User: The target is an AraC-like DNA-binding protein from Flavobacteriales, possibly one domain of it, with the sequence MALLFTSWFVLKALKYPEFFRGVDPQLQLINDFKNKTEPKTRSEGKQNIDNSNVNLQIELLNTYMTEKKPYLDPALTMQSLATQMNMPTRELSILINSNMKQHFFDFVNTYRIENAMELLKKHSKKDSTVLEILYQVGFNSKSSFNTAFKKHTALTPTEYRNTFYKTD
The starting binder, a 74-residue minibinder, has the sequence DFLELHKVEMEIIEHYFRTRREVNRAVAEINRTKDGRERKRLIRELLELMENGQKKMKRLFKKHAYVMHRIANQ

Folding the sequences together gives this model.
């Protein structure tokens, strides 16, 4: 009986750990035992700590997107990205929607389109078709790709590539 | 067998707090680093630290589930 309660408690407390943000209820309990409930000056620095953590989380998110390229997966969701980032889905949603002021798919598509721009610049139409490139960067359809590409660049993918491979 | 379960649970708790301390140190170092190239390197290291921490946590939870299953079948 006691071992089952310990196992449940461990699993509940550590299922989706926040390694650097927020206070886990289990961590708070353990800290209370260790620290003898010493006085805290947390009220003075609370607001500055929250802003510093948000800025670092934005840097971490953007670095992860650039280095690991999770956007290449056309099935990427807020939930699956949050799992990869080791943070709760609700907190990632707040980070993207509220702190960065972006909708999730616009955020993800920005990375996909910038990667597509690199590929269109590097490869002529003889090397790679627009269709091959859109699937390579994580789009499921030409229609959604063309819409996002024009939204981001004000050009169609063909027009954008033509600026590097002009033919008379 | 219950002793093995207790050892796994303590290993989970120890790993969580060790990883948390390492993350806190890495964050502090990032916060005092002004050089953009060095800051970017430290951010990459923090991401790897968190990823490795989660991978080991998954292994420990699998081990925990295995021991729990063995106890339930005694």
């Amino acid at each position: 009986m006691a071992l089952l309660f310990t196992s449940w408690f461990v699993l509940k407390a550590l299922k989706y750990p926040e390694f650097f943000r927020g206070v886990d209820p289990q961590l708070q309990l353990i800290n209370d035992f260790k620290n003898k409930t010493e006085p805290k000056t947390r009220s003075e620095g609370k607001q500055n700590i929250d802003n510093s953590n948000v800025n670092l989380q934005i840097e971490l998110l953007n670095t992860y997107m650039t280095e690991k390229k999770p956007y290449l997966d056309p099935a990427l969701t807020m939930q699956s990205l949050a799992t990869q980032m080791n943070m709760p889905t609700r907190e990632l949603s707040i980070l993207i929607n509220s702190n960065m002021k972006q909708h999730f798919f616009d955020f993800v598509n920005t990375y996909r389109i910038e990667n597509a721009m690199e590929l269109l610049k590097k490869h002529s139409k003889k090397d790679s078709t627009v269709l091959e490139i859109l699937y390579q960067v994580g789009f499921n359809s030409k229609s959604s790709f063309n819409t996002a590409f024009k939204k981001h660049t004000a050009l169609t993918p063909t027009e954008y590539r033509n600026t590097f491979y002009k033919t008379d | 067998d219950f002793l093995e379960l207790h050892k796994v649970e303590m290993e989970i708790i120890e790993h969580y707090f060790r990883t948390r301390r390492e993350v806190n140190r890495a964050v502090a170092e990032i916060n005092r680093t002004k050089d953009g190239r060095e800051r970017k390197r430290l951010i990459r290291e923090l991401l790897e630290l968190m990823e490795n921490g989660q991978k080991k946590m998954k292994r420990l939870f699998k081990k925990h589930a295995y021991v729990m299953h063995r106890i339930a079948n005694q």
Where does the binder sit, and what holds it there?

Advisor: It lays two helices across the target. Helix 1 runs along target L3, S7, V10 and L14, then past the loop residues F19 and F20. Helix 2 covers target L56, E59, L60, T63 and Y64. Around this greasy core, binder R39, R44 and E51 form salt bridges with target E59, E67 and K68. All of this is modelled: each verdict on binding is a computational call, based on how a structure prediction model scored the interface, and nothing here is measured.

User: Take the starting design as the reference. The first candidate is E29K+F61L, with position 29 on helix 1 and position 61 on helix 2. Which better describes it: a stronger binder or a weaker one?

Advisor: Neither; it is predicted to bind equivalently, so the reference stays. Residue 29 has no steady target contact before or after. F61 packs on target L11 and L14, while L61 keeps only L14. The pose shifts, with H64 gaining target V10 and V27 losing target F20. These small gains and losses plausibly offset each other.

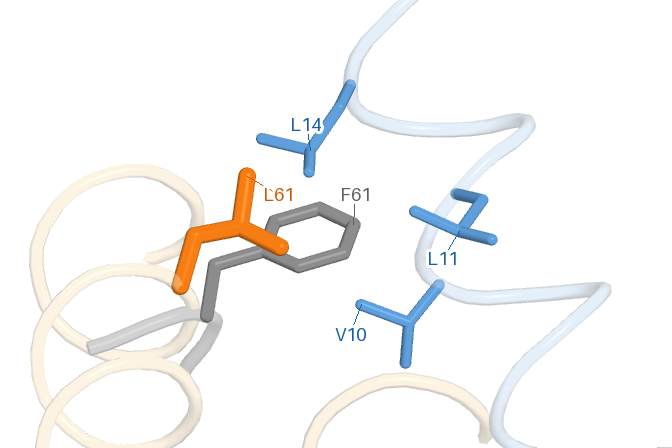
The F61L mutation, with the old side chain in gray, the new one in orange and target residues V10, L11 and L14 in blue. Here and below, any dashes link polar atoms that lie close in one sampled model; the discussion ignores those that don't recur across predictions.

User: Next is H6I+E9N+I12L, all on helix 1. Is this candidate going to bind the target worse?

Advisor: No, about equally by prediction, and the reference is unchanged. H6 has no steady contact, whereas I6 packs on target L3. N9 keeps E9's H-bond to target S7 but trades packing on T6 for V10. L12 stays on V10, as I12 does. The mutations largely preserve the greasy and polar character of the contacts, which may be why little changes.

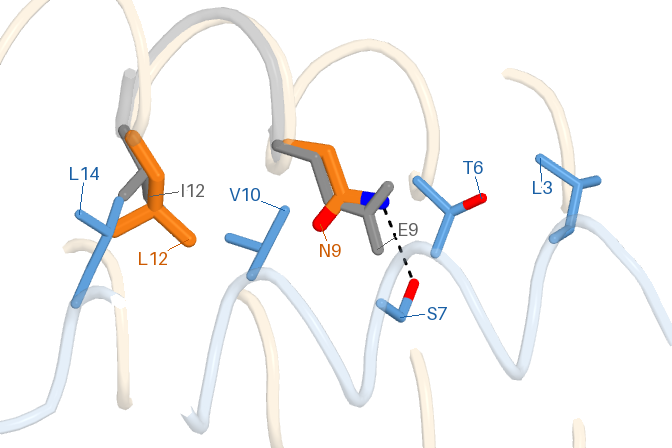
The E9N and I12L mutations beside target residues L3, T6, S7, V10 and L14.

User: For my report: what is the expected effect of V23Y+N24V+R39K on binding?

Advisor: It is expected to diminish binding, by a large margin; the reference stays. V23 packs on target F19 and F20, N24 only grazes them, and R39 pairs with E59. The model can't place the variant reliably, so its new contacts are unknown. K39 keeps the positive charge, so the bulk of Y23 is one plausible problem, though the three mutations aren't separated.

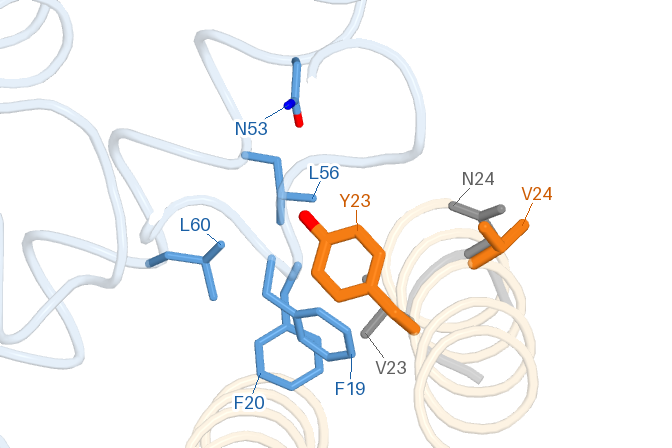
The V23Y and N24V mutations, with target residues F19, F20, N53, L56 and L60.

User: Rank F2Y+L5R+E9Q against the reference: which binds the target more strongly?

Advisor: The reference is predicted to bind more strongly, by a plain margin, and it stays. In it, L5 packs on target L3, F2 lightly touches the same residue, and E9 H-bonds to S7. The variant has no dependable pose to compare. A charged R5 is a poor match for greasy L3, which may contribute, but the combination can't assign blame.

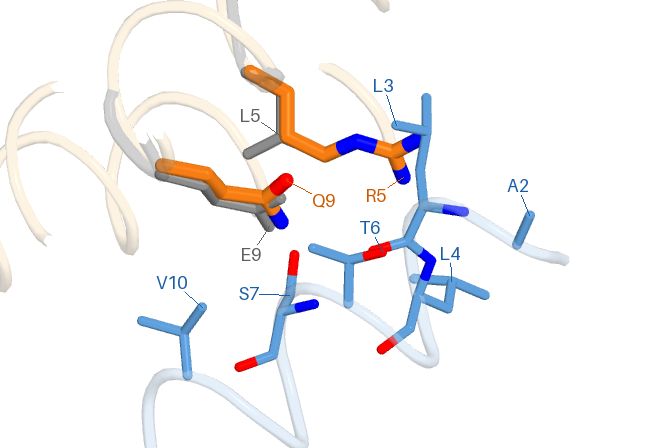
The L5R and E9Q mutations laid onto the earlier pose, near target residues A2, L3, L4, T6, S7 and V10.

User: Briefly: E9N+G53A+A65S and binding?

Advisor: Predicted to improve it plainly, so this candidate becomes the reference. N9 keeps E9's contacts with target T6 and S7, including the H-bond, and adds V10. On helix 2, G53 only grazes target F19, while A53 packs on it. S65, like A65, has no steady contact. The added methyl at position 53 may help cover F19, but no mutation is tested alone.

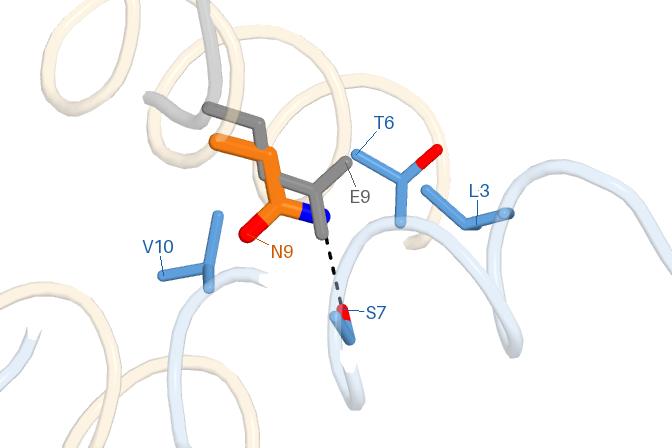
The E9N mutation beside target residues L3, T6, S7 and V10.

User: Assuming I13N+H64I were built, would it beat the reference at binding the target?

Advisor: Probably not; it is predicted to fall far short, and the reference stays. There, I13 on helix 1 packs on target V10, and H64 on helix 2 packs on L11. The variant's interface isn't modelled with confidence. Polar N13 suits greasy V10 poorly, a possible reason, though H64I changes at the same time.

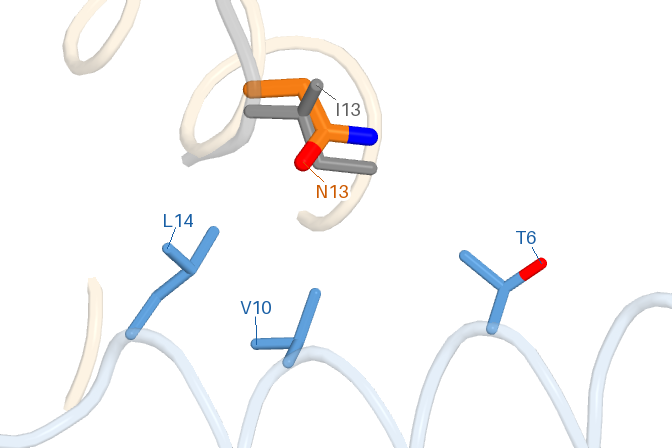
The I13N mutation laid onto the earlier pose, with target residues T6, V10 and L14.

User: Which better describes R20M+I43F: a stronger binder than the reference, or a weaker one?

Advisor: A weaker one, by a wide predicted margin; the reference stays. R20's side chain H-bonds to the backbone of target F19 and packs on that residue, while I43 on helix 2 sits among L56, E59, L60 and T63. No trustworthy pose shows what replaces these contacts. M20 lacks arginine's charged, H-bonding group, which may matter, but the larger F43 could also be at fault.

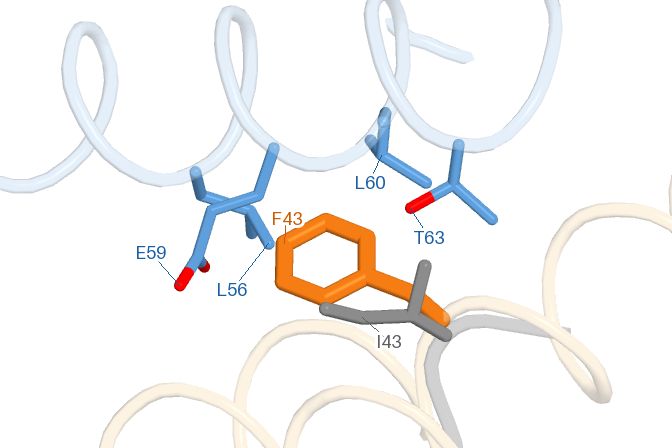
The I43F mutation laid onto the earlier pose, among target residues L56, E59, L60 and T63.

User: Is V23W+R44Y+Q54L going to bind the target worse?

Advisor: Yes, far worse by prediction, and the reference stays. V23 packs on target F19 and F20, R44 forms a salt bridge with E67, and Q54's side chain H-bonds to the backbone of T83. The variant can't be placed reliably. Neutral Y44 can't keep the salt bridge, one likely cost; W23 again puts a bulky aromatic at position 23, and L54 can't make the H-bond. Their shares are unknown.

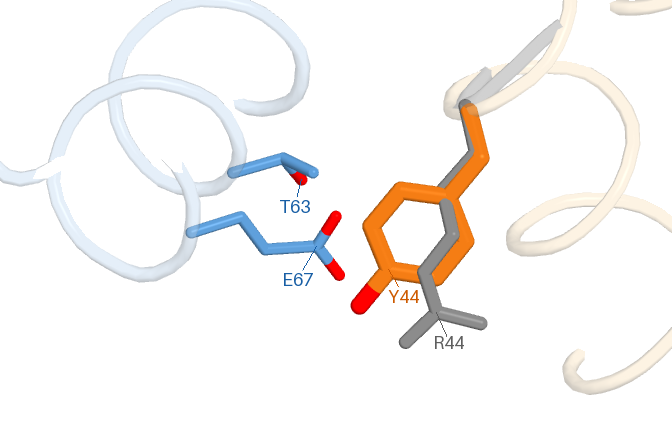
The R44Y mutation laid onto the earlier pose, with target residues T63 and E67.

User: What is the expected effect of L46I+A53E, both on helix 2?

Advisor: It is expected to diminish binding severely, so the reference holds. L46 packs on target L60, and A53 packs on F19. The contacts of I46 and E53 can't be read with confidence. Placing a charge against the aromatic F19 is a plausible drawback of E53, but L46I may contribute too.

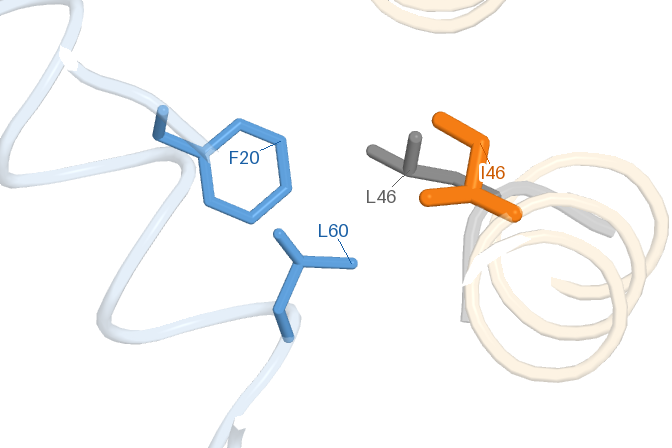
The L46I mutation, with target residues F20 and L60.

User: Rank F2W+R39N against the reference: which binds more strongly?

Advisor: The reference, by a large predicted margin; it stays. F2 packs on target L3 near the start of helix 1, and R39 forms a salt bridge with E59 from helix 2. The variant's pose is too uncertain to interpret. N39 is neutral and can't keep that salt bridge, which may explain part of the loss; the effect of W2 isn't isolated.

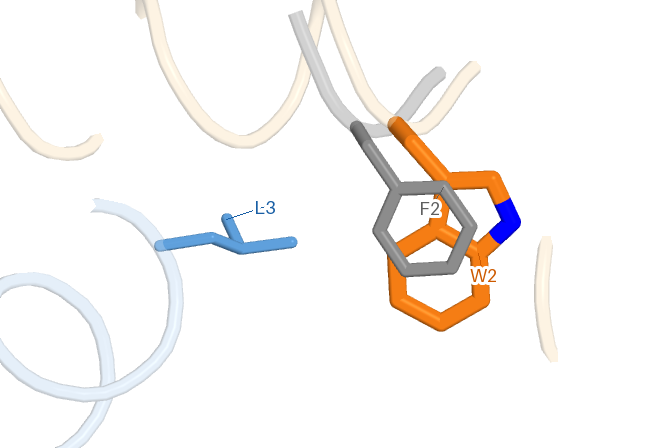
The F2W mutation beside target residue L3.

User: Briefly: L47I+F61L and binding?

Advisor: Predicted to improve it plainly, making this candidate the new reference. I47 keeps L47's packing on target L60, T63 and Y64. L61 keeps only K15 of the contacts F61 makes with V10, L11, L14 and K15. Elsewhere, M50 gains L60 and Q54 H-bonds to N86, while I12 loses L14, I13 loses V10 and L46 loses L60. That mixed tally doesn't explain the gain.

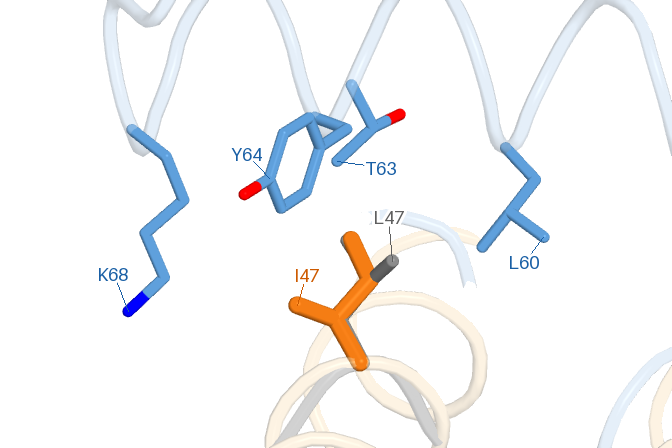
The L47I mutation among target residues L60, T63, Y64 and K68.

User: Assuming E4K+H6I+I12L were built, would it beat the reference? H6I and I12L have appeared before, in other company.

Advisor: Most likely, yes; the predicted gain is plain, and this candidate becomes the reference. K4, like E4, has no steady contact. H6 only brushes target L3, whereas I6 packs on it, and L12 stays on V10. M50 gains F19 and M57 gains L14, though Q54 loses its H-bond to N86. A greasy I6 against L3 is a reasonable contributor, not a proven one.

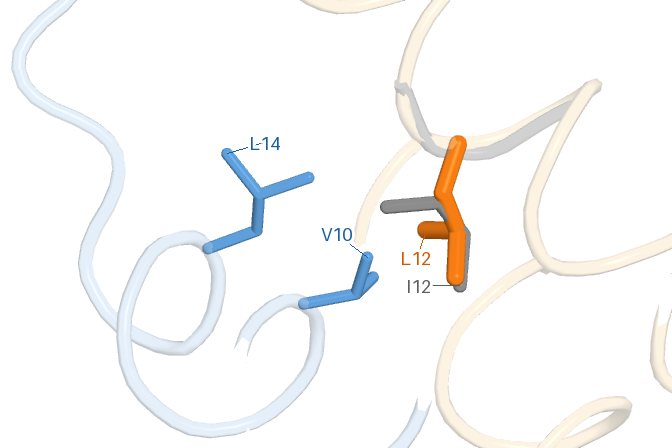
The I12L mutation beside target residues V10 and L14.

User: Which better describes L12R+E48D: a stronger binder than the reference, or a weaker one?

Advisor: A weaker one, by a large predicted margin; the reference stays. L12 packs on target V10, but R12 finds no steady contact. E48 has a salt bridge with K68, which the shorter D48 barely touches. The pose shifts: F2 and L5 lose L3, and N9 loses its H-bond to S7, though L46 gains L60. A charge at position 12 fits greasy V10 poorly, a likely part of the problem.

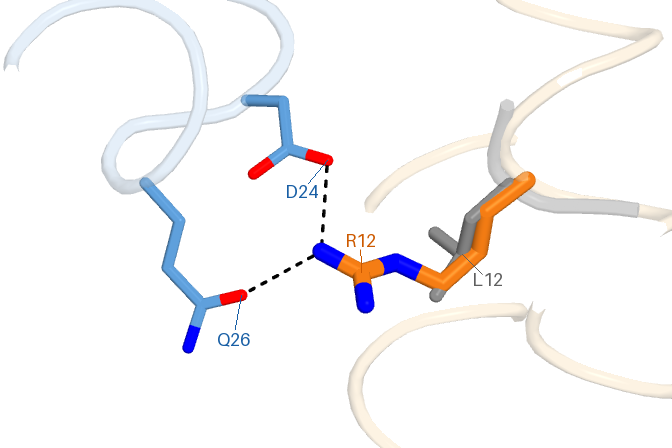
The L12R mutation, with the old binder laid onto the new pose and target residues D24 and Q26 shown.

User: Is L12F+I43V+L61F going to bind the target worse?

Advisor: Yes, far worse by prediction, and the reference stays. L12 packs on target V10, I43 on L56, E59, L60 and T63, and L61 on L11. The replacements are all greasy, but none has a reliable modelled position. Changed size is therefore a better suspect than polarity: F12 and F61 are bulkier, V43 smaller. Which matters most is unresolved.

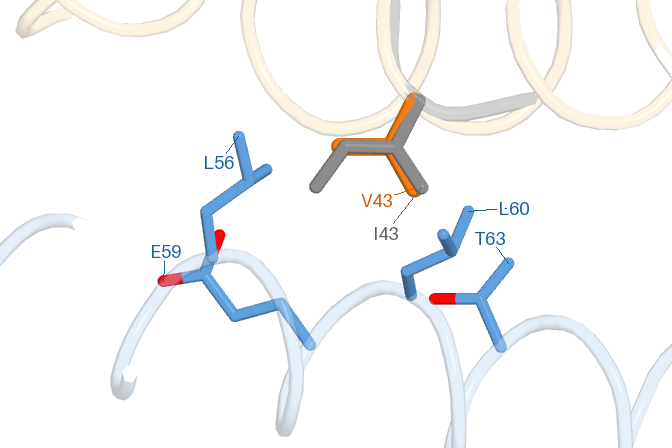
The I43V mutation laid onto the earlier pose, with target residues L56, E59, L60 and T63.

User: What is the expected effect of F2E+K63L on binding?

Advisor: It is expected to diminish binding plainly; the reference stays. E2 still packs on target L3, and neither K63 nor L63 has a steady contact. L12 gains L14, M68 gains W8 and I71 gains L4, while M50 loses F19. E2's charge beside greasy L3 may be unfavorable, but the contacts alone don't settle it.

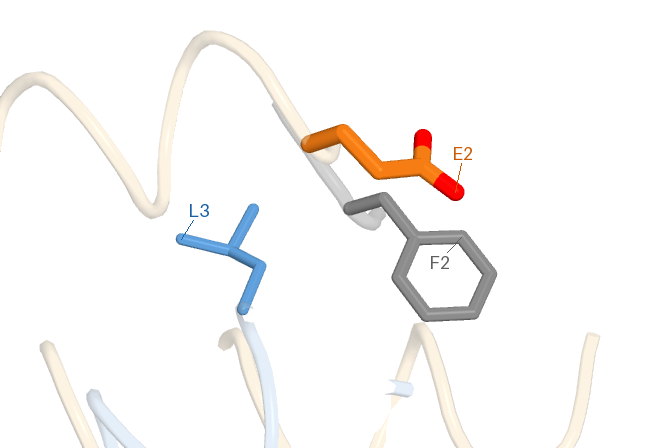
The F2E mutation beside target residue L3.

User: Rank F2E+K7I+A26L against the reference: which binds more strongly?

Advisor: The reference, by a large predicted margin; it stays. E2 again packs on target L3, and positions 7 and 26 lack steady contacts before and after. R20, however, stops packing on F19, and its side-chain H-bond moves from the backbone of F19 to that of G22. Losing that hold on F19 may be costly, though the cause isn't isolated.

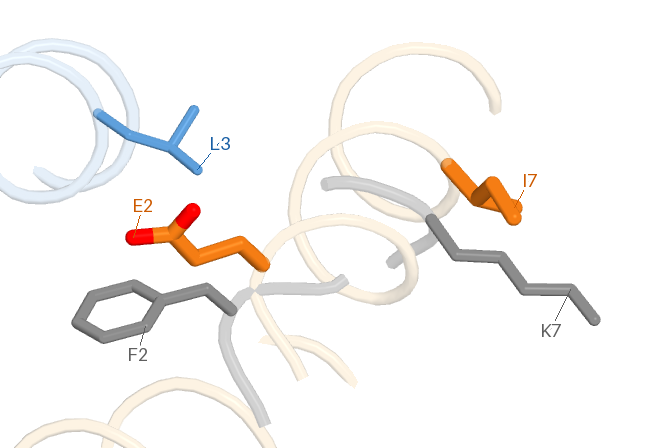
The F2E and K7I mutations near target residue L3.

User: Which design finishes as the overall best?

Advisor: The E4K+H6I+I12L candidate, which also carries E9N, G53A, A65S, L47I and F61L. It is predicted to bind far better than the starting design, and its modelled interface is confident. Its sequence is DFLKLIKVNMELIEHYFRTRREVNRAVAEINRTKDGRERKRLIRELIELMENAQKKMKRLLKKHSYVMHRIANQ

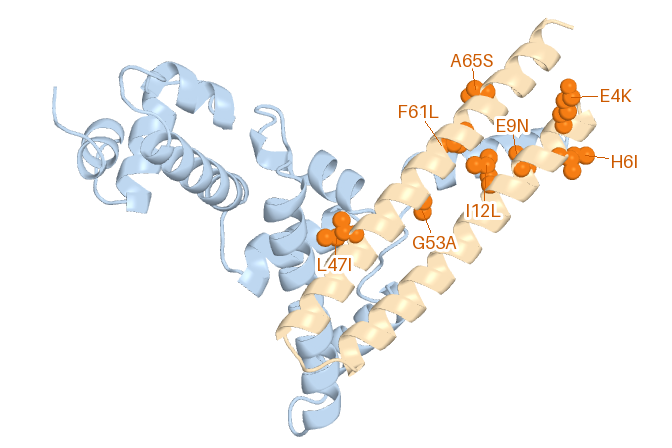
The whole final complex, with the target in pale blue, the binder in pale orange and the side chains that differ from the start as orange spheres.

User: So what does this target want from a binder?

Advisor: The predictions favor greasy side chains on helix 1: F2, L5 and I6 against target L3, then L12 and I13 against V10. Candidates with charge at 2, 5 or 12, or polar N13, all fall short, though always alongside other mutations. N9 suits S7, pairing an H-bond with packing.

Around target F19 and F20, they favor compact V23 and A53, with R20 holding F19. Y23, W23 and E53 appear only in losing combinations. On helix 2, I43 and I47 suit the patch around L60 and T63; both larger F43 and smaller V43 occur in failures. L61 is acceptable or better in place of F61.

At the rim, keep R39 facing E59, R44 facing E67, and E48 and E51 facing K68. Avoid giving up those charges, burying new ones or forcing bulk into the core. Because the mutations came in groups, treat these as predicted preferences, not proven single-residue effects.